Mutating a nanobody against an IPExxxVDY family protein

Target, an IPExxxVDY family protein from Flavobacteriaceae: MQIHSLTLDDFSSSNYSLIGIHSTVEDYRLAYFLNLHLQLNLKRSKLDIDLKRKGIDAFFSLYEFTHNTTENSWYLISNYHKNKVVGNNLSLFSESQTVTYLLPERKKVDYFLKLEGDFNSVIINQTIEKINKISQVITSYSIDTNKLKSKESLIF

Starting binder, a nanobody of 121 residues: EVQLVESGGGLVQAGGSLRLSCAASGFTLSLYLMDWYRQAPGKQRVVVASITTRGNAFYSNSVKGRFTISRDNAKNTVYLQMNSLKPEDTAVYYCAARPRGTALGSEGQYWGQGTQVTVSS

Here is the predicted structure of the unmutated complex.
């Protein structure tokens, strides 16, 4: 018996905003630059985002910060998890990696910044502009969550 | 031992309302995300509502505006208020629990036994 949703853009996404970030730096370095440029205090969560489906365990790093007075929450989420797959061939140097994406429909996005709370479009646009000024960020932009097919993965 | 027990299902006419309850035991509800799934005859089980540990609620488009998920951590209970019911809502409804950090749709979550909801025209 399947225990998860089969298909869907069936799910509402009205409770958060999502920013895609293209950057090759490590998660802890990106969190540092985001804290500096956005005046946040993102800290590594004790628990990664855990996605277990069809025998594949994938973990996606999570940094989080909740503003005490507004209760607005910020989440920095990695989009990929590298799994090692050891082939059964005779090559002694053959070690391949498979990549599991949190949102497979957005494979080119390295990180997501998820914003829950009272964020209007002005604040979102200002946030994107500040992120784009980080020299280690290639680009960032708003993602329309209503068009995502894997949006249930962002409910953790 | 972790247990989830659904109740509140039954037969109702179209346009009517039902309130489902999911009583949890064996764990502290405030540490878990809670979901309602449904399974219509001959169809796969699908999620209809989810509520995070912080109380943020998410709904499938088919039920948004008609269903409300809520949690009462003091009573270790999750609710699904179902208004404006339609024959298409006829299904077995299941409560599910997953620890914080577990993405919706992951395997290995805890399940209740289900409660039947039947909406007649």

In the starting complex, the binder's CDR3 ran along the target strand from Asp50 to Arg53 and met the target's C-terminal residues, Glu152 to Phe156. CDR2 and nearby framework residues covered the target loop from Asp10 to Tyr16 and reached Glu116. Numbering is sequential along each chain and follows no antibody scheme. All structures and binding outcomes described here were computed, and none was measured.

1. As a result of L104P in CDR3, much of the predicted affinity was lost. Binder Leu104 had rested against target Glu152 and Ile155 and formed backbone hydrogen bonds with them, whereas the variant could not be placed reliably on the target. Proline lacks an amide hydrogen and restricts the backbone, so it probably disrupted this pairing as well as the packing.

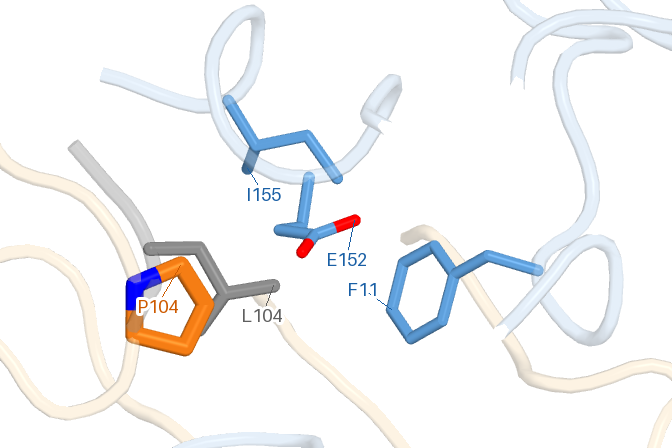
L104P laid onto the earlier pose, with the old side chain gray, the new one orange, and target Phe11, Glu152 and Ile155 blue. Dashes in these pictures mark polar contacts in a single prediction; some don't hold up in repeat predictions, and the text doesn't count them.

2. Per the model, F58Y in CDR2 probably enhanced recognition of the target. The ring stayed against target Phe11, Tyr16 and Ile155, though no longer Asn15, and the added hydroxyl formed hydrogen bonds with target Lys114 and Glu116. Tyrosine apparently suited a hydrophobic patch with charged groups at its edge. This variant became the parent sequence.

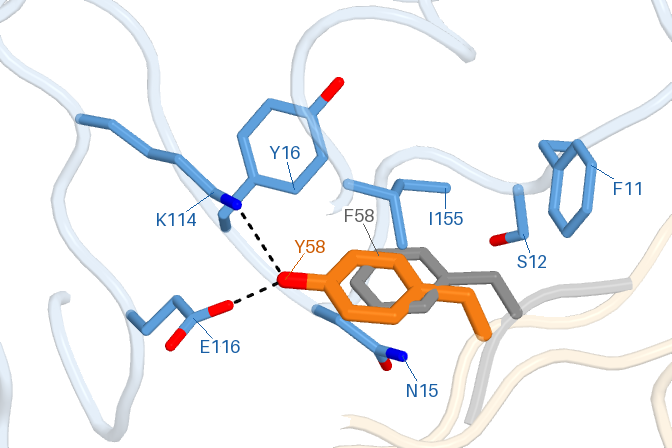
F58Y with target Phe11, Tyr16, Lys114, Glu116 and Ile155.

3. With N56R in CDR2, binding was expected to stay level with the parent sequence. Binder Asn56 had hydrogen-bonded to target Glu116. Arginine formed a salt bridge there and also bonded to the backbone of target Glu71, but the cost of ordering and desolvating a long side chain may have cancelled the benefit. Asn56 was retained.

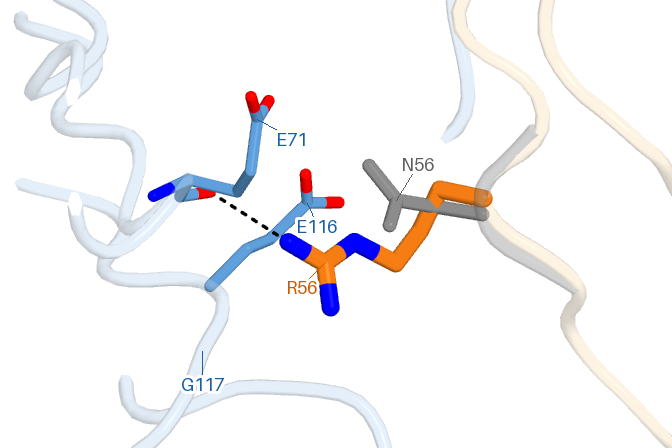
N56R with target Glu71, Glu116 and Gly117.

4. Predicted affinity for the CDR1 variant L33V was essentially unaltered. Leucine had leaned on target Phe156, which the shorter valine only grazed. Elsewhere, binder Ser60 and Asn61 gained packing against target Phe11 and Asp10, respectively. Either the leucine contact mattered little or these gains offset its loss. The mutation was not kept.

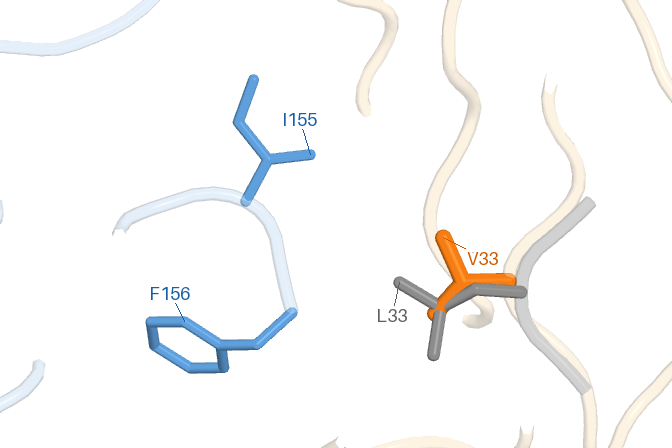
L33V beside target Ile155 and Phe156.

5. The variant combining R100V and L104T in CDR3 was modelled as likely far looser than the parent sequence, and it had no dependable binding pose. Binder Arg100 had only brushed target Leu47 in the parent, while Leu104 lay against target Phe11, Glu152 and Ile155. The short, polar threonine was therefore the likelier cause, although the mutations were not separated.

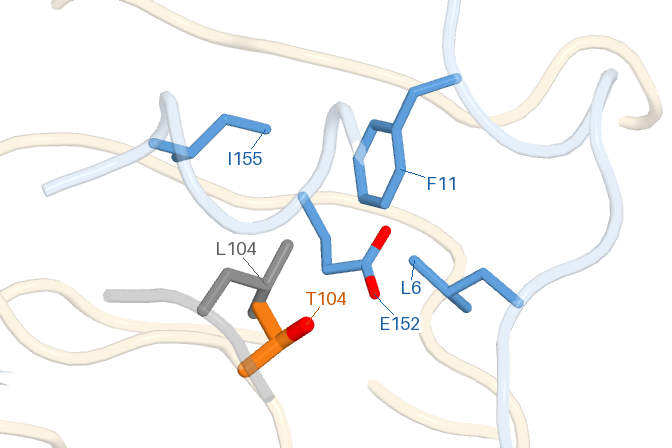
L104T laid onto the earlier pose, with target Leu6, Phe11, Glu152 and Ile155.

6. As a result of A103W and S106A in CDR3, computed affinity fell sharply. Binder Trp103 contacted target Leu51 and Glu152 but lost alanine's backbone pairing with Asp50, and Ala106 lost serine's hydrogen bond to the backbone of target Lys52. Backbone bonds from binder Leu104 to target Ile155 and binder Glu107 to target Lys52 also disappeared. The bulky indole, the missing hydroxyl or both may have unseated the loop.

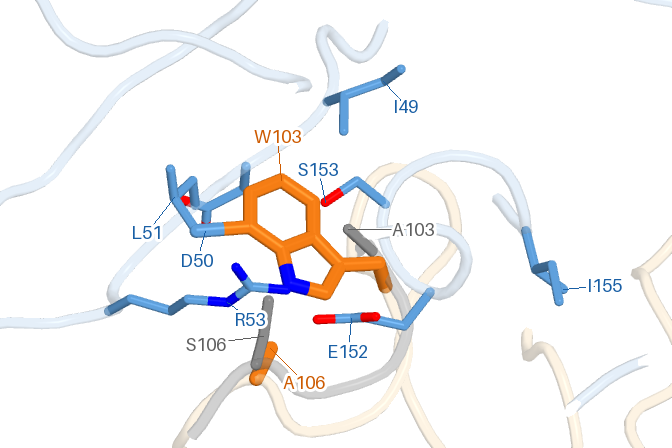
A103W and S106A with target Asp50, Leu51, Arg53, Glu152 and Ser153.

7. Per the model, Y58K probably impaired recognition severely. Binder Tyr58 had combined aromatic packing with hydrogen bonds to target Lys114 and Glu116, and no trustworthy complex emerged with lysine. A flexible cation presumably replaced the ring poorly, especially near another lysine. The parent sequence still carried only F58Y.

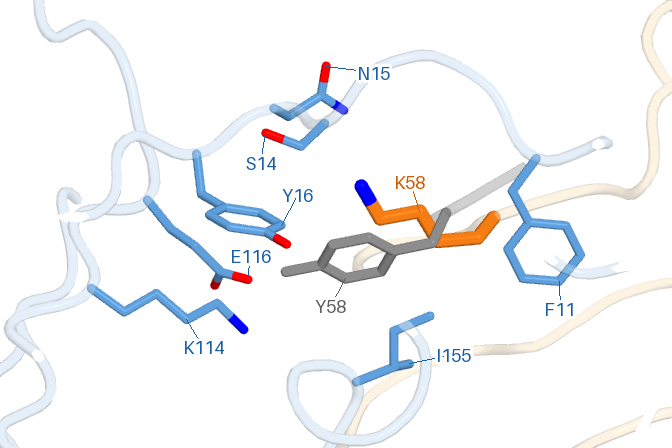
Y58K with target Phe11, Tyr16, Lys114, Glu116 and Ile155.

8. With G101Y and A103V in CDR3, binding was expected to increase relative to the parent sequence. Both positions kept their backbone pairing with target Asp50. Binder Tyr101 added packing against target Leu47, Ile49, Leu62 and Glu64, plus hydrogen bonds to Glu64 and the Phe156 backbone. Binder Val103 kept alanine's contact with target Ser153 and also reached Leu51. This variant alone could not apportion the gain, and both mutations were carried forward.

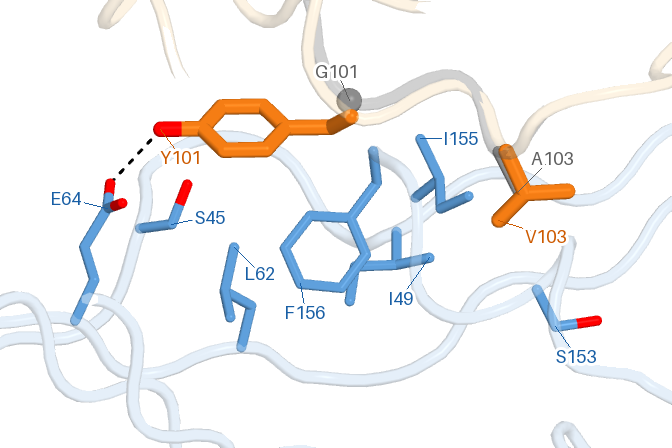
G101Y and A103V with target Ile49, Leu62, Glu64, Ser153 and Phe156.

9. Predicted affinity for L33N in CDR1 was improved. Packing against target Phe156 gave way to a hydrogen bond with its backbone, while binder Tyr101 lost its own bond to that residue. Since valine had made no real difference here, the gain probably came from offering a polar partner to the end of the target chain. Asn33 joined the parent sequence.

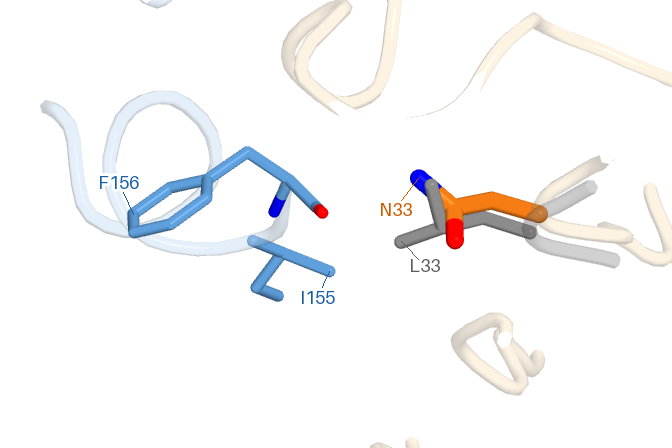
L33N beside target Ile155 and Phe156.

10. The reversion Y101G was modelled as likely on par with the parent sequence. Glycine gave up the contacts with target Leu47, Leu62 and Glu64 but preserved the backbone pairing with Asp50. Binder Arg54 meanwhile moved from target Thr66 and Ser73 to Glu64, Tyr75 and Phe156. This suggested that Val103 had supplied much of the earlier gain, or that Arg54 compensated for the missing ring. Tyr101 stayed.

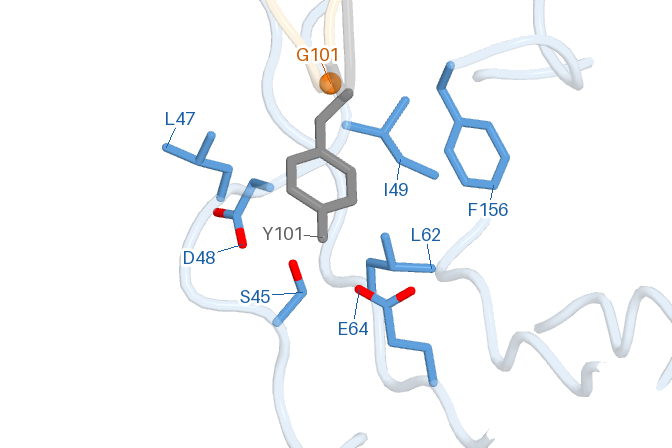
Y101G with target Leu47, Ile49, Leu62, Glu64 and Phe156.

11. When N56R was applied to the updated parent sequence, predicted affinity was neither gained nor lost. Arginine again replaced the hydrogen bond to target Glu116 with a salt bridge and reached the Glu71 backbone. These added contacts brought no clear advantage in either background, so asparagine remained.

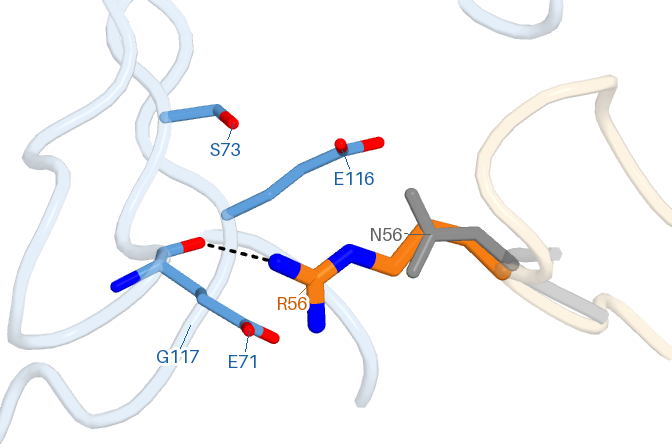
N56R with target Glu71, Ser73, Glu116 and Gly117.

12. Per the model, Y58P with Y59E in CDR2 probably impaired recognition. Binder Pro58 still touched target Phe11 and Ile155 but lost Asn15, Tyr16, Lys114 and Glu116, while Glu59 maintained the backbone pairing with target Ser12. Binder Arg54, Ala57 and Lys64 also lost hydrogen bonds. The contacts pointed toward proline as the cause without excluding glutamate, and neither was adopted.

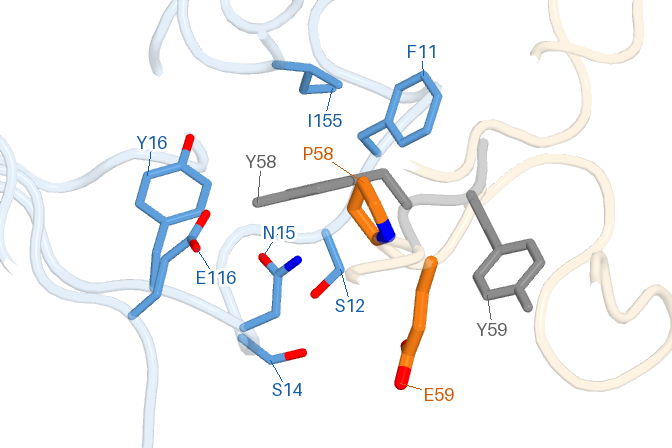
Y58P and Y59E with target Phe11, Ser12, Asn15, Tyr16, Glu116 and Ile155.

13. With A57P in CDR2, binding was expected to remain about level with the parent sequence. The backbone hydrogen bond to target Asn15 survived, and binder Gln44 gained a bond to target Ser5. The backbone at this position apparently could accommodate proline's ring and do without an amide hydrogen. Ala57 was kept.

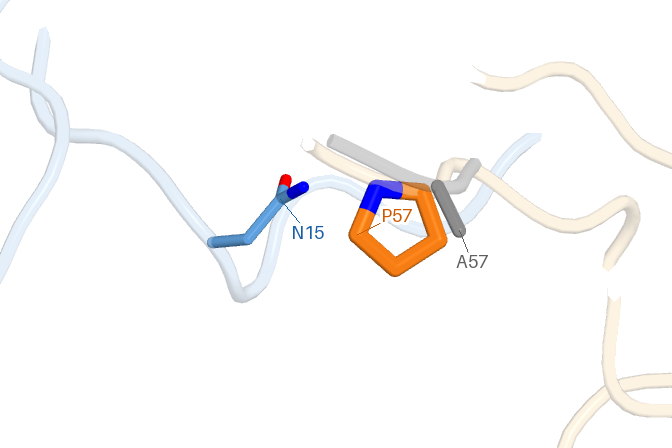
A57P beside target Asn15.

14. Predicted affinity for Y58K, now made in the updated parent sequence, was compromised. This time a complex could be modelled, with lysine lying along target Phe11, Tyr16 and Ile155 and bonding to the Ser13 backbone. Tyrosine's hydrogen bonds to target Lys114 and Glu116 were absent, supporting the inference that a rigid ring with a hydroxyl tip fitted best. Tyr58 remained.

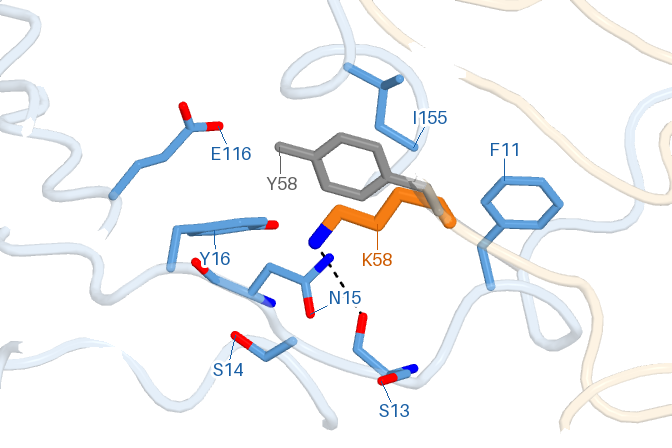
Y58K with target Phe11, Ser13, Tyr16, Glu116 and Ile155.

15. The CDR3 variant G105W was computed as likely much looser than the parent sequence. Glycine had made only glancing contact with target Leu6 and Arg53. Tryptophan pressed against target Leu8, Arg53 and Glu152 and hydrogen-bonded to Glu152, but binder Glu107 lost its hold on target Arg53 and Lys54. The loop may have needed glycine's small size or backbone freedom, and the mutation was dropped.

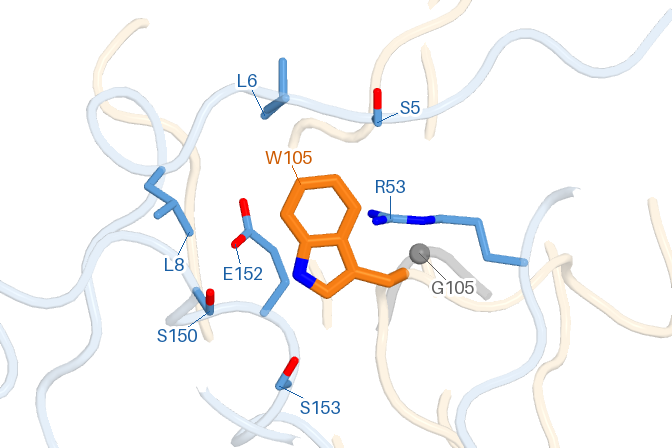
G105W with target Leu6, Leu8, Arg53 and Glu152.

16. As a result of R98Q in CDR3, modelled affinity dropped steeply. Binder Arg98 had donated a hydrogen bond to the backbone of target Ile155, and the variant's placement on the target was uncertain. Glutamine is shorter and neutral, so it may have lacked the reach or charge to engage the target's C-terminal end. Arg98 was retained.

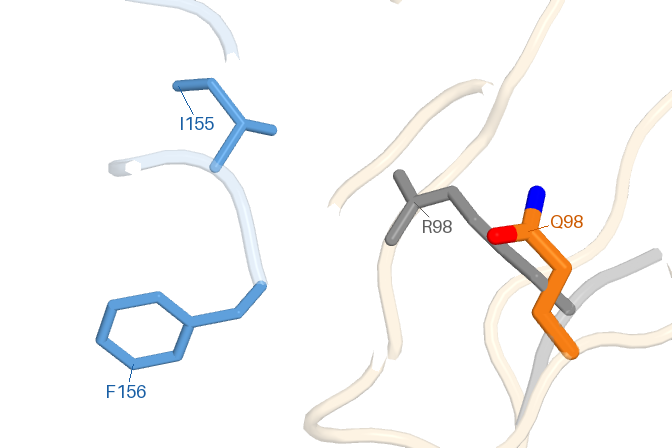
R98Q beside target Ile155 and Phe156.

17. Per the model, T102G in CDR3 probably impaired recognition greatly. Threonine and glycine alike scarcely contacted target Asp50, Ile155 and Phe156, and the only new contact joined binder Tyr94 to target Met1. The contacts did not explain the loss, although glycine may have made the loop too flexible. Thr102 was kept.

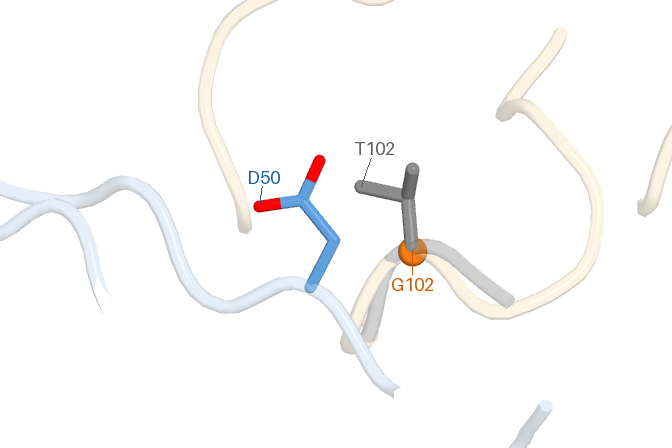
T102G beside target Asp50.

The best design overall carried L33N, F58Y, G101Y and A103V. It was predicted to bind far better than the starting nanobody, and its interface was modelled with confidence.

Final sequence: EVQLVESGGGLVQAGGSLRLSCAASGFTLSLYNMDWYRQAPGKQRVVVASITTRGNAYYSNSVKGRFTISRDNAKNTVYLQMNSLKPEDTAVYYCAARPRYTVLGSEGQYWGQGTQVTVSS

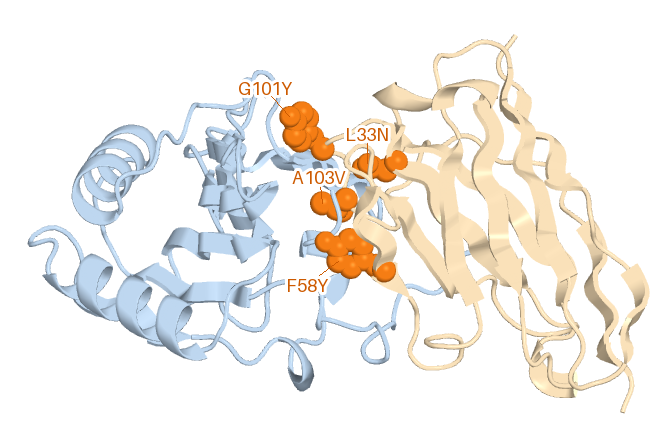
The final complex, with the target pale blue, the binder pale orange, and side chains that differ from the start as orange spheres.

Against this target, the predictions favored a CDR3 whose backbone paired with target Asp50, Lys52, Glu152 and Ile155. The preferred binder loop had arginine at 98 to reach the target backbone, threonine at 102, a compact hydrophobic valine at 103, leucine at 104 for packing, glycine at 105 and a hydrogen-bonding serine at 106. The evidence for 103 and 106 came from paired mutations, and position 101 accepted either tyrosine or glycine.

Outside CDR3, the predictions favored tyrosine at binder position 58, with its ring on target Phe11, Tyr16 and Ile155 and its hydroxyl toward Lys114 and Glu116. They also favored asparagine at 33 as a partner for the backbone of target Phe156. Arginine at binder position 56 and proline at 57 were tolerated without benefit. The predictions argued against removing the ring at 58, shortening and neutralizing 98, placing glycine at 102 or proline at 104, and crowding the middle of CDR3 with tryptophan, even where it made new contacts.